Side-chain substitutions in a minibinder against an Actinomycetes protein

The target was an unannotated protein, or possibly one domain of it, from an Actinomycetes bacterium.

Target sequence: MRGQVARLHAEDTGSELLTTGEAAALLGVSRQQVVDLCDEGQLPHSWAGKHRRLLRQDVETLALGNRRMTRDQTRSMLLAHAIAGRVAVDPEGSRTVARENLQRMLAAAPRGGARVWLQEWERLLDGSLIGLLSALTSPTPRSRELRQNNPFAGVLSEEERTAVLAASRDAGRR

Starting binder sequence: MEKFKKELEIFFDNLVKSGADEEEIMSFFKNFEIYVPANGKISEEEAEELQDAFEELMEEKFGQ

Modelled complex:
């Protein structure tokens, strides 16, 4: 039982206004991820005071279009965002871990596609903090490839990783 | 809670030193808000305190 009674007060099914929590439940993602989608312009919304409201039809359209891919991609993106937060708090420690991992990954990588992305990470680790954070969190196809090959294993502890993933599943079970 | 307020100040200072503008810092604060639950559970009230602290830092730096 969700305890989200507000959905029962909608006048029209398609024009029903949802909270970010209700939208998160429909999308199978965290409330914060819904907020991010709104801020990134991918999910139309309005404001009731300080709180976002979303049309059910817009949320359902997004859910239909991204159903299976969104779950795994959303979890990966959520972890990347948490890593970005840690990097911003402790950039030098995070870079040290990432450089050590990157050396091992480059030594193990055959020639080809993955190696290109690892070399890009070398440049990013030597560049600005802003560039590094953007690479971790940007929604672009390029950043998705970078995240698939990211060298930040160990920057979050296993306990921290579990906490991030648990927070994203508070509305859903599974 | 004192730990996360200290980390917020470090987060903010690091971004300012890197040359991030107001919009970039606001955007990256969302990453910090995800990172905080990864370090431990915080209440809704504590999350509001962090938001208020962040807004204060932004106002001091960019508010005129």
């Amino acid at each position: 039982m969700r305890g989200q009674v507000a959905r029962l007060h909608a006048e029209d099914t398609g024009s029903e206004l949802l909270t970010t929590g209700e939208a998160a439940a429909l999308l199978g993602v965290s409330r914060q991820q819904v907020v991010d989608l709104c801020d990134e312009g991918q999910l139309p919304h309005s404001w009731a005071g300080k709180h976002r409201r979303l049309l059910r039809q817009d949320v359902e359209t997004l859910a239909l279009g991204n159903r299976r891919m969104t779950r795994d991609q959303t979890r990966s993106m959520l972890l990347a965002h948490a890593i970005a937060g840690r990097v911003a708090v402790d950039p030098e420690g995070s870079r040290t871990v990432a450089r050590e991992n990157l050396q091992r990954m480059l030594a193990a990588a055959p020639r080809g596609g993955a190696r290109v992305w690892l070399q890009e990470w070398e440049r990013l680790l030597d560049g600005s903090l802003i560039g590094l954070l953007s690479a971790l969190t940007s929604p672009t196809p390029r950043s998705r490839e970078l995240r698939q090959n990211n060298p930040f294993a160990g920057v979050l502890s296993e306990e921290e990783r579990t906490a991030v993933l648990a927070a994203s599943r508070d509305a859903g079970r599974r | 809670m004192e730990k996360f307020k200290k980390e917020l100040e470090i987060f903010f200072d690091n971004l300012v030193k890197s040359g991030a503008d107001e919009e970039e810092i606001m955007s990256f604060f969302k990453n910090f808000e995800i990172y905080v639950p990864a370090n431990g559970k915080i209440s809704e009230e504590e999350a509001e305190e962090l938001q208020d602290a962040f807004e204060e830092l932004m106002e001091e730096k960019f508010g005129q």

All structures and binding changes described here were computed predictions, not measurements.

The first variant, p.Phe11Ile/p.Asn14Met/p.Leu15Ile/p.Tyr35Ile, replaced binder residues that touched target Ala88 (Phe11), Ala88 and Pro91 (Asn14), Leu129 (Leu15), and Gly85, Arg86 and Val89 (Tyr35). It was predicted to be a far looser binder than the starting design, which remained the incumbent, or best so far. No reliable pose emerged. Losing the aromatic rings may have mattered, as may losing the hydrogen bonds from Asn14 to the target's Ala88 backbone and from Tyr35 to its Arg86.

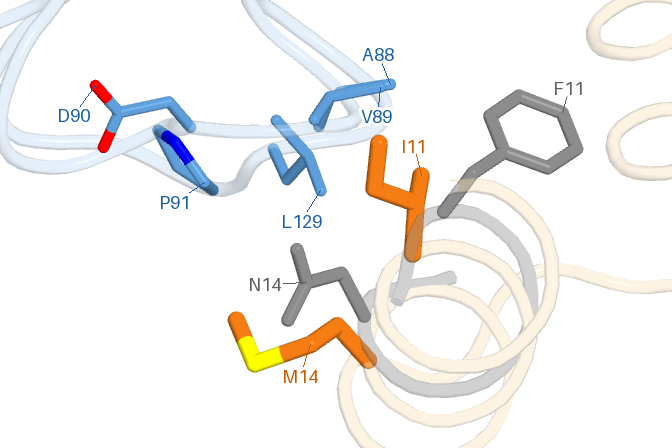
Substitutions p.Phe11Ile/p.Asn14Met overlaid on the earlier pose near target Ala88 and Pro91, with old side chains gray, new ones orange and target residues blue. In every panel, a dashed line is a polar contact in that particular model; only those that persist from model to model count as bonds in the text.

In p.Ser18His, the first helix gave up a serine that lay against target Ile130. The change was predicted to reduce affinity and was dropped. Histidine touched target Leu129 instead, and its bulky, polar ring probably suited this aliphatic patch poorly.

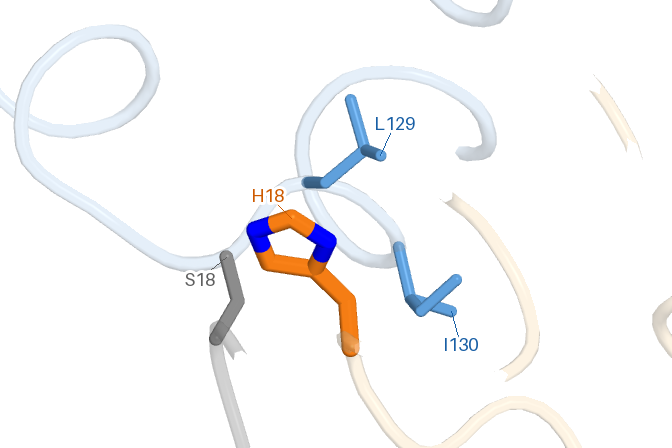
Substitution p.Ser18His beside target Leu129 and Ile130.

With p.Ser18Ala, the same serine next to target Ile130 lost its hydroxyl. Modelled binding moved upward, and the variant became the incumbent. Alanine met both Leu129 and Ile130 of the target. A small, nonpolar, helix-favoring residue apparently fitted here without the cost of stripping water from a polar group.

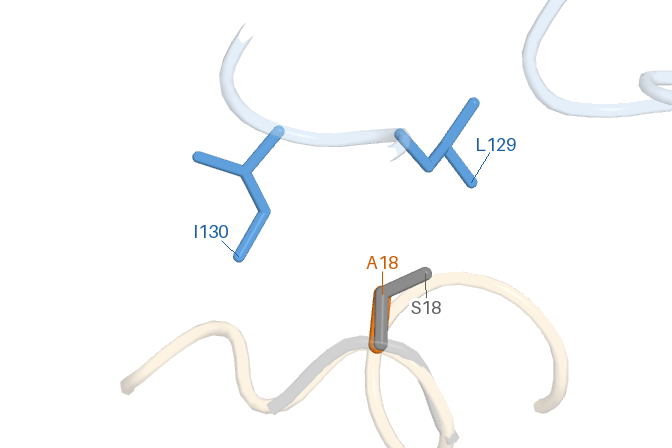
Substitution p.Ser18Ala beside target Leu129 and Ile130.

Variant p.Asn31Ala/p.Asn39Gln altered the second helix, where Asn31 lay on target His81 and Ala84, hydrogen-bonding to the histidine, and Asn39 bonded to target Glu160. Predicted affinity improved, and both substitutions were carried forward. Ala31 kept the packing without the hydrogen bond, Gln39 preserved the bond to Glu160, and binder Phe28 gained target Ser134. Both new residues favor helices more than asparagine does, which may have helped, although their contributions could not be separated.

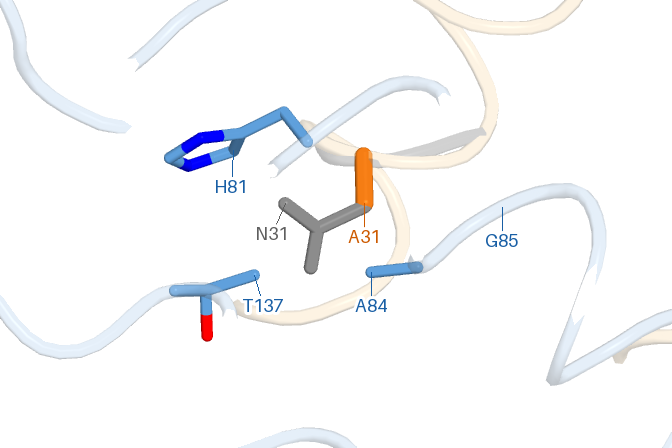
Substitution p.Asn31Ala near target His81 and Ala84, with the old binder overlaid on the new pose.

In p.Phe28Ile/p.Ala38Gln, the outgoing phenylalanine touched target Ile130, Leu133 and Ser134, and the alanine touched target Glu160. Computed binding came out much weaker than for the incumbent. Ile28 retained only Leu133, while Gln38 extended to target Ala163 and Val164. Crowding at position 38, or a poor fit of β-branched isoleucine, could have been responsible.

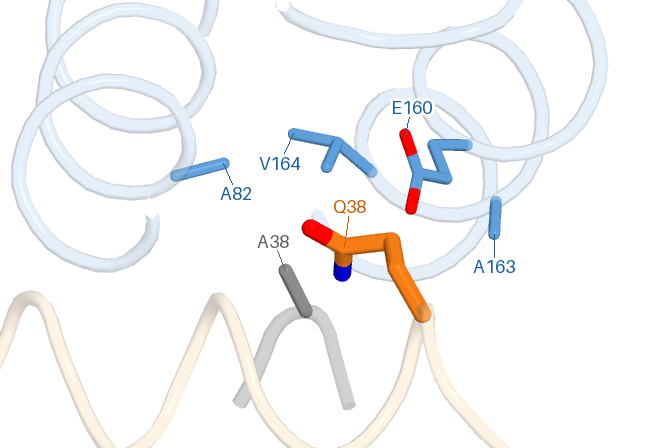
Substitution p.Ala38Gln among target Glu160, Ala163 and Val164.

Variant p.Phe11Ser/p.Ile34Val shortened side chains resting on target Ala88 and on target Leu78, His81 and Ala82, respectively. The modelled binder held on more loosely than the incumbent. Both positions kept their partners, and Ser11 added target Val89, but the pose shifted and binder Phe28 left target Ile130, Leu133 and Ser134 for Ala88. The binder may have moved to fill the vacated space.

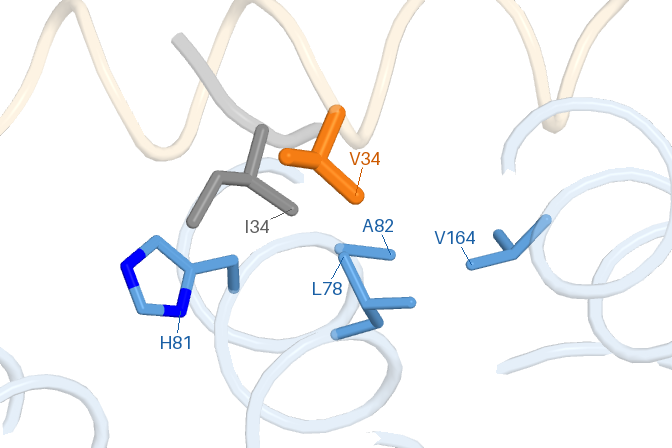
Substitution p.Ile34Val against target Leu78, His81 and Ala82.

In p.Glu9Ser/p.Ala18Ser/p.Met26Glu/p.Ala31Asn, Glu9 had no lasting contact and Met26 grazed target Gln32, while the alanines lay on target Leu129 and Ile130 (Ala18) and His81 and Ala84 (Ala31). The result was a looser predicted binder than the incumbent. Ser9 and Glu26 made no steady contact, Ser18 only brushed its partners, and Asn31 kept Ala84 alone. Undoing the earlier alanine substitutions plausibly contributed, despite new contacts from binder Asn14 and Leu15.

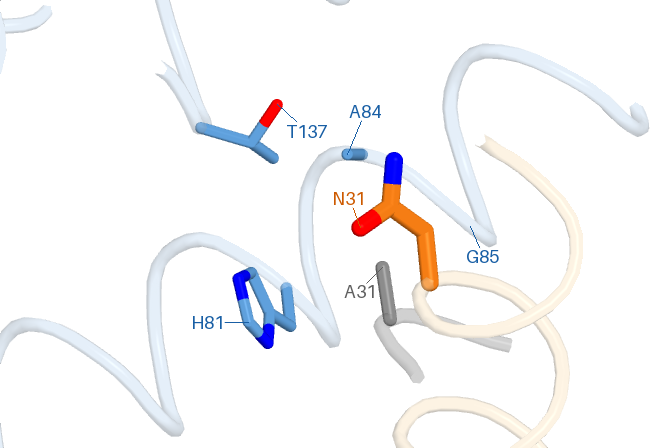
Substitution p.Ala31Asn near target His81 and Ala84.

Variant p.Gly19Tyr/p.Phe28Leu/p.Ala31Thr/p.Phe32Gln changed a loop glycine skimming target Ile130, together with second-helix residues on target Ile130, Leu133 and Ser134 (Phe28), His81 and Ala84 (Ala31), and Val89 (Phe32). The set was strongly affinity-reducing in the prediction, and no dependable complex formed. Possible causes included a polar amide facing the target's valine and the loss of glycine's backbone freedom.

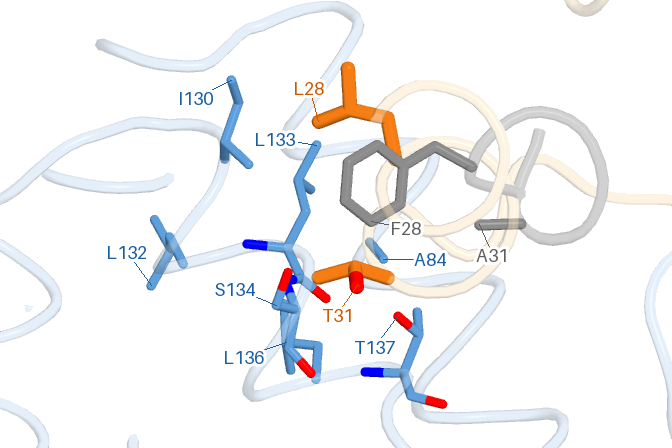
Substitutions p.Phe28Leu/p.Ala31Thr overlaid on the earlier pose near target Ala84, Ile130 and Leu133.

Substitution p.Lys30Pro removed a second-helix lysine that rested on target Ser30. Modelled binding moved neither up nor down to any clear degree, so the incumbent stayed. The pose shifted and proline grazed target His81. Proline often disrupts helices, but this position seemed to tolerate it.

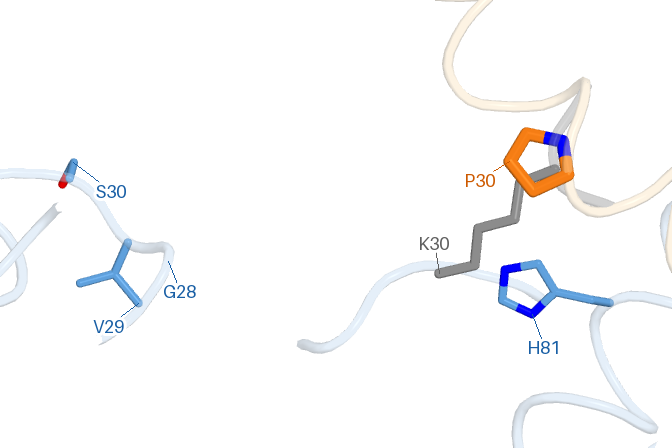
Substitution p.Lys30Pro near target Ser30 and His81.

Both residues replaced in p.Glu7Tyr/p.Phe32Val touched target Val89, one from the first helix and one from the second. Predicted affinity declined steeply from that of the incumbent, and the binder could not be placed reliably. Adding bulk on one side of the valine while removing it on the other may have spoiled the fit.

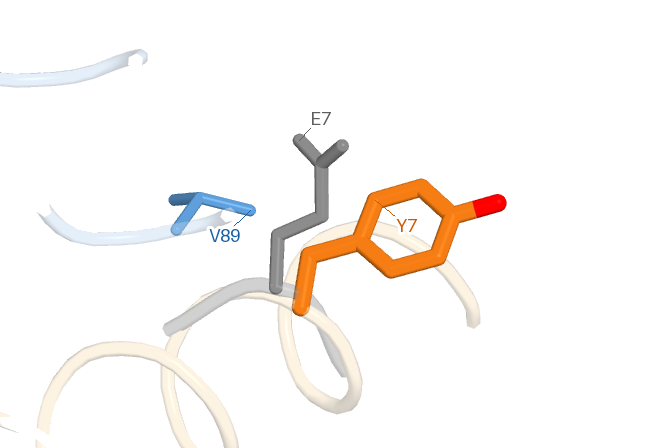
Substitution p.Glu7Tyr overlaid on the earlier pose beside target Val89.

In p.Glu33Thr/p.Ile34Leu/p.Lys41Met/p.Asp52Asn, Glu33 had formed a salt bridge with target Arg31, Ile34 lay on target Leu78, His81 and Ala82, and Lys41 had no steady partner. Asp52, in the third helix, touched target Lys50 and hydrogen-bonded to His51. Computed binding came out weaker than for the incumbent. Leu34 kept its contacts, but the other new residues made none that lasted, and binder Gln39 lost its bond to target Glu160. Removing acids that faced basic target residues was a likely cost.

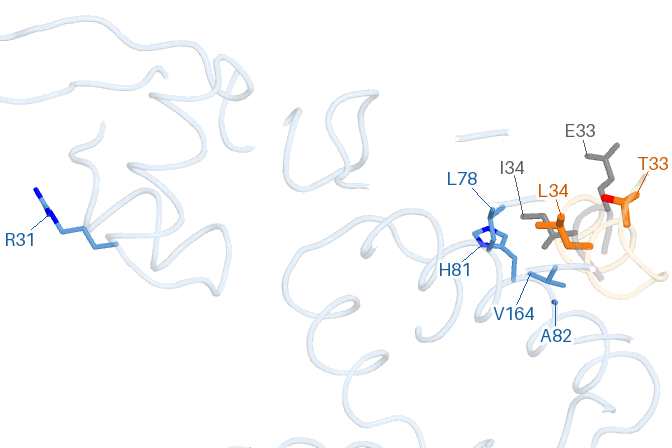
Substitutions p.Glu33Thr/p.Ile34Leu near target Arg31, Leu78, His81 and Ala82.

Variant p.Glu7Lys/p.Asn14Phe/p.Tyr35Ile/p.Glu44Gln replaced the binder's contacts with target Val89 (Glu7), Ala88 and Pro91 (Asn14), Ala82, Gly85, Arg86 and Val89 (Tyr35), and Arg174 (the Glu44 salt bridge). It was predicted to hold on far more loosely than the incumbent and had no trustworthy pose. Phenylalanine could not supply asparagine's hydrogen bond to the target backbone, and isoleucine lacked tyrosine's reach, but neither effect was isolated.

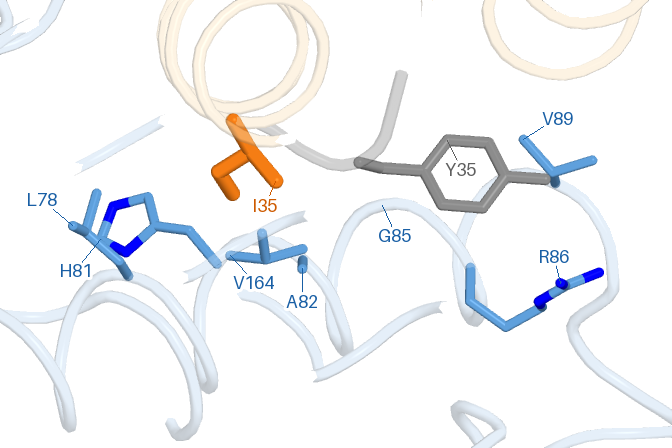
Substitution p.Tyr35Ile overlaid on the earlier pose near target Gly85, Arg86 and Val89.

In p.Leu15Gly/p.Glu33Phe/p.Ala38Leu/p.Asp52Gln, the old residues respectively brushed target Leu129 and Leu133, paired with Arg31, lay on Glu160, and engaged Lys50 and His51. This was a much looser predicted binder than the incumbent. None of the replacements made steady contact, and in the shifted pose binder Asn14 left target Pro91, while Phe28 traded target Ile130 and Ser134 for Thr137. The lost charges, a helix-weakening glycine and bulk at position 38 could each have contributed.

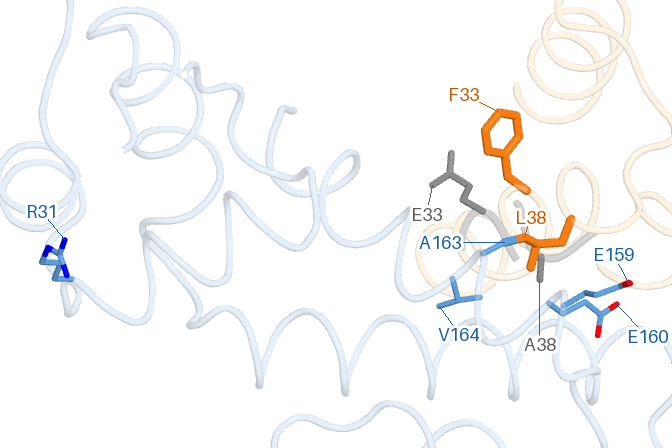
Substitutions p.Glu33Phe/p.Ala38Leu near target Arg31 and Glu160.

Variant p.Glu7Ile/p.Phe28Tyr/p.Ile34Val/p.Tyr35Arg altered residues on target Val89 (Glu7), Ile130, Leu133 and Ser134 (Phe28), Leu78, His81 and Ala82 (Ile34), and the surface from Ala82 to Val89 (Tyr35). It was computed to be severely affinity-reducing, with no credible arrangement of the chains. Arginine at position 35 would have brought positive charge close to target Arg86, one possible liability among several.

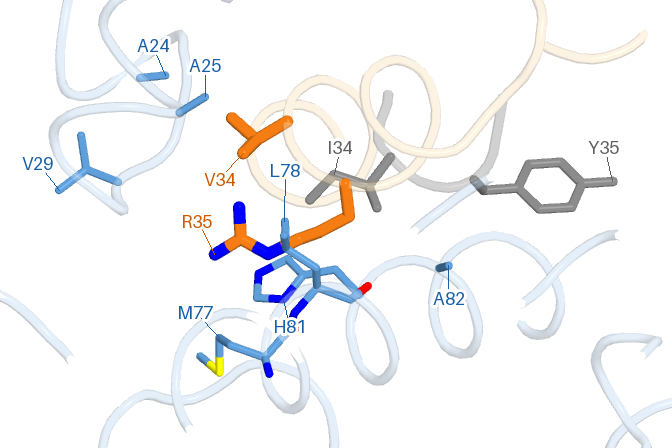
Substitutions p.Ile34Val/p.Tyr35Arg overlaid on the earlier pose near target Leu78, His81 and Ala82.

Variant p.Glu7Trp/p.Ala38Asn enlarged the residues touching target Val89 and Glu160, respectively. Modelled binding moved sharply downward, and the pose became uncertain. Either site may have lacked room, since both had been changed in earlier variants that also fared poorly.

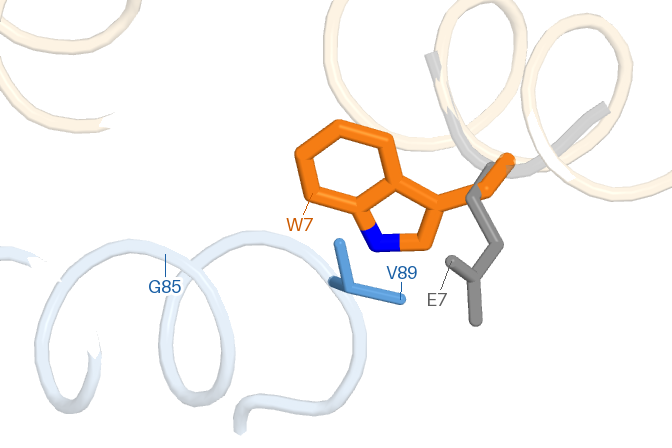
Substitution p.Glu7Trp overlaid on the earlier pose near target Gly85 and Val89.

In p.Glu7Phe/p.Asn14Phe/p.Glu48Gln/p.Gln51Glu, Glu7 had touched target Val89, and Asn14 target Ala88 and Pro91. In the third helix, Glu48 lay on target Thr19 and His51 and formed a salt bridge with Arg53, while Gln51 touched target Arg31. Predicted affinity showed a large decline from the incumbent, again without a reliable pose. The new rings may have crowded the first helix's contact surface, and the hydrogen bond and salt bridge were forfeited as well.

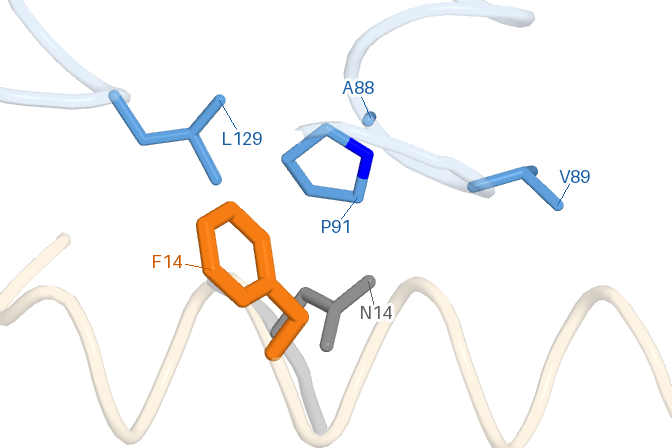
Substitution p.Asn14Phe overlaid on the earlier pose near target Ala88, Val89 and Pro91.

Variant p.Phe28Leu/p.Lys30Pro/p.Ile34Glu/p.Pro37His reworked the second helix, where the old residues touched target Ile130, Leu133 and Ser134 (Phe28), Ser30 (Lys30), Leu78, His81 and Ala82 (Ile34), and Ala167 (Pro37). Computed binding came out stronger, and this became the incumbent. Leu28 kept only Leu133, Glu34 retained isoleucine's partners, Pro30 grazed target Gln32 and His81, and His37 grazed target Ala163. Binder Tyr35 lost target Ala82. These contacts did not explain the gain. Pro30 alone had been neutral, so relief of helix strain at position 37 or a glutamate near the target's His81 might have helped.

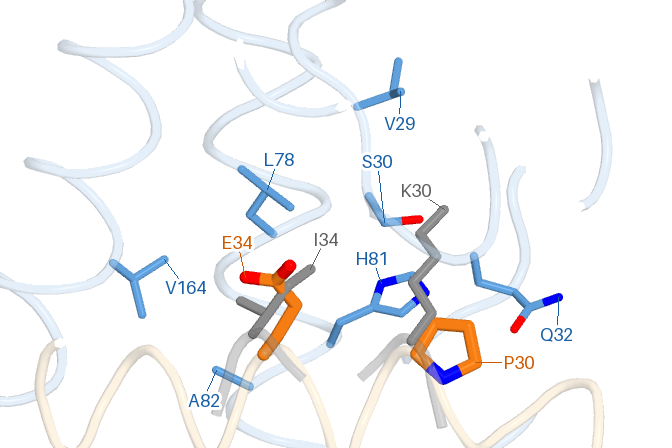
Substitutions p.Lys30Pro/p.Ile34Glu near target Ser30, Leu78, His81 and Ala82.

Substitution p.Ser27Asp changed a second-helix serine with no steady target contact. The binder was predicted to hold on about as tightly as the incumbent, which was retained. Aspartate also found no partner, consistent with a position outside the interface.

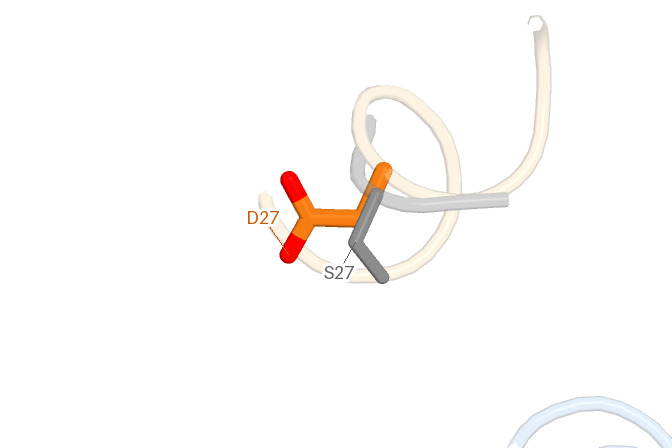
Substitution p.Ser27Asp, with no target residue near enough to be drawn.

The best design therefore carried p.Ser18Ala/p.Phe28Leu/p.Lys30Pro/p.Asn31Ala/p.Ile34Glu/p.Pro37His/p.Asn39Gln. Its interface was modelled with confidence, and its predicted binding was far stronger than at the start.

Final binder sequence: MEKFKKELEIFFDNLVKAGADEEEIMSLFPAFEEYVHAQGKISEEEAEELQDAFEELMEEKFGQ

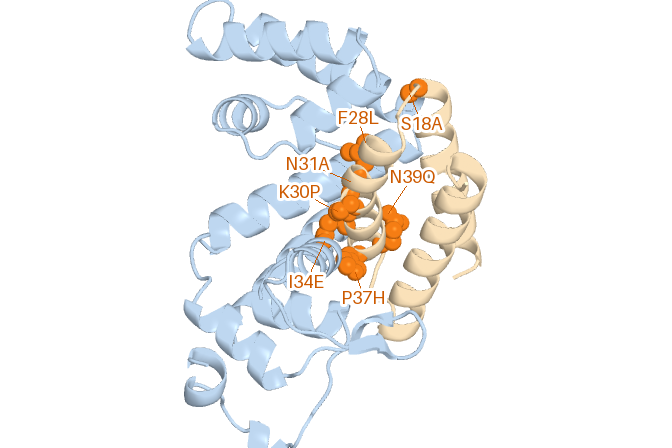
The final complex, with the target pale blue, the binder pale orange and side chains that differ from the start as orange spheres.

The predictions favored a binder that covered the target's Ala88 and Val89 with Ile10, Phe11, Phe32 and Tyr35, while Asn14 hydrogen-bonded to their backbone. Alanine suited position 18, against target Leu129 and Ile130, and was the only gain traced to a single substitution. The best design also had small residues at 31 and 38, leucine at 28 against target Leu133, glutamate at 34 beside target His81, and an amide at 39 bonding to target Glu160. Acids supplied its salt bridges, with binder Glu33, Glu48 and Asp52 meeting target Arg31, Arg53 and Lys50, respectively.

The predictions disfavored histidine at binder position 18. They also disfavored variants that enlarged Ala38, removed those acids, or replaced Glu7, Phe11, Asn14, Phe32 or Tyr35, although these changes always came with others and so remained cautions rather than separately established rules.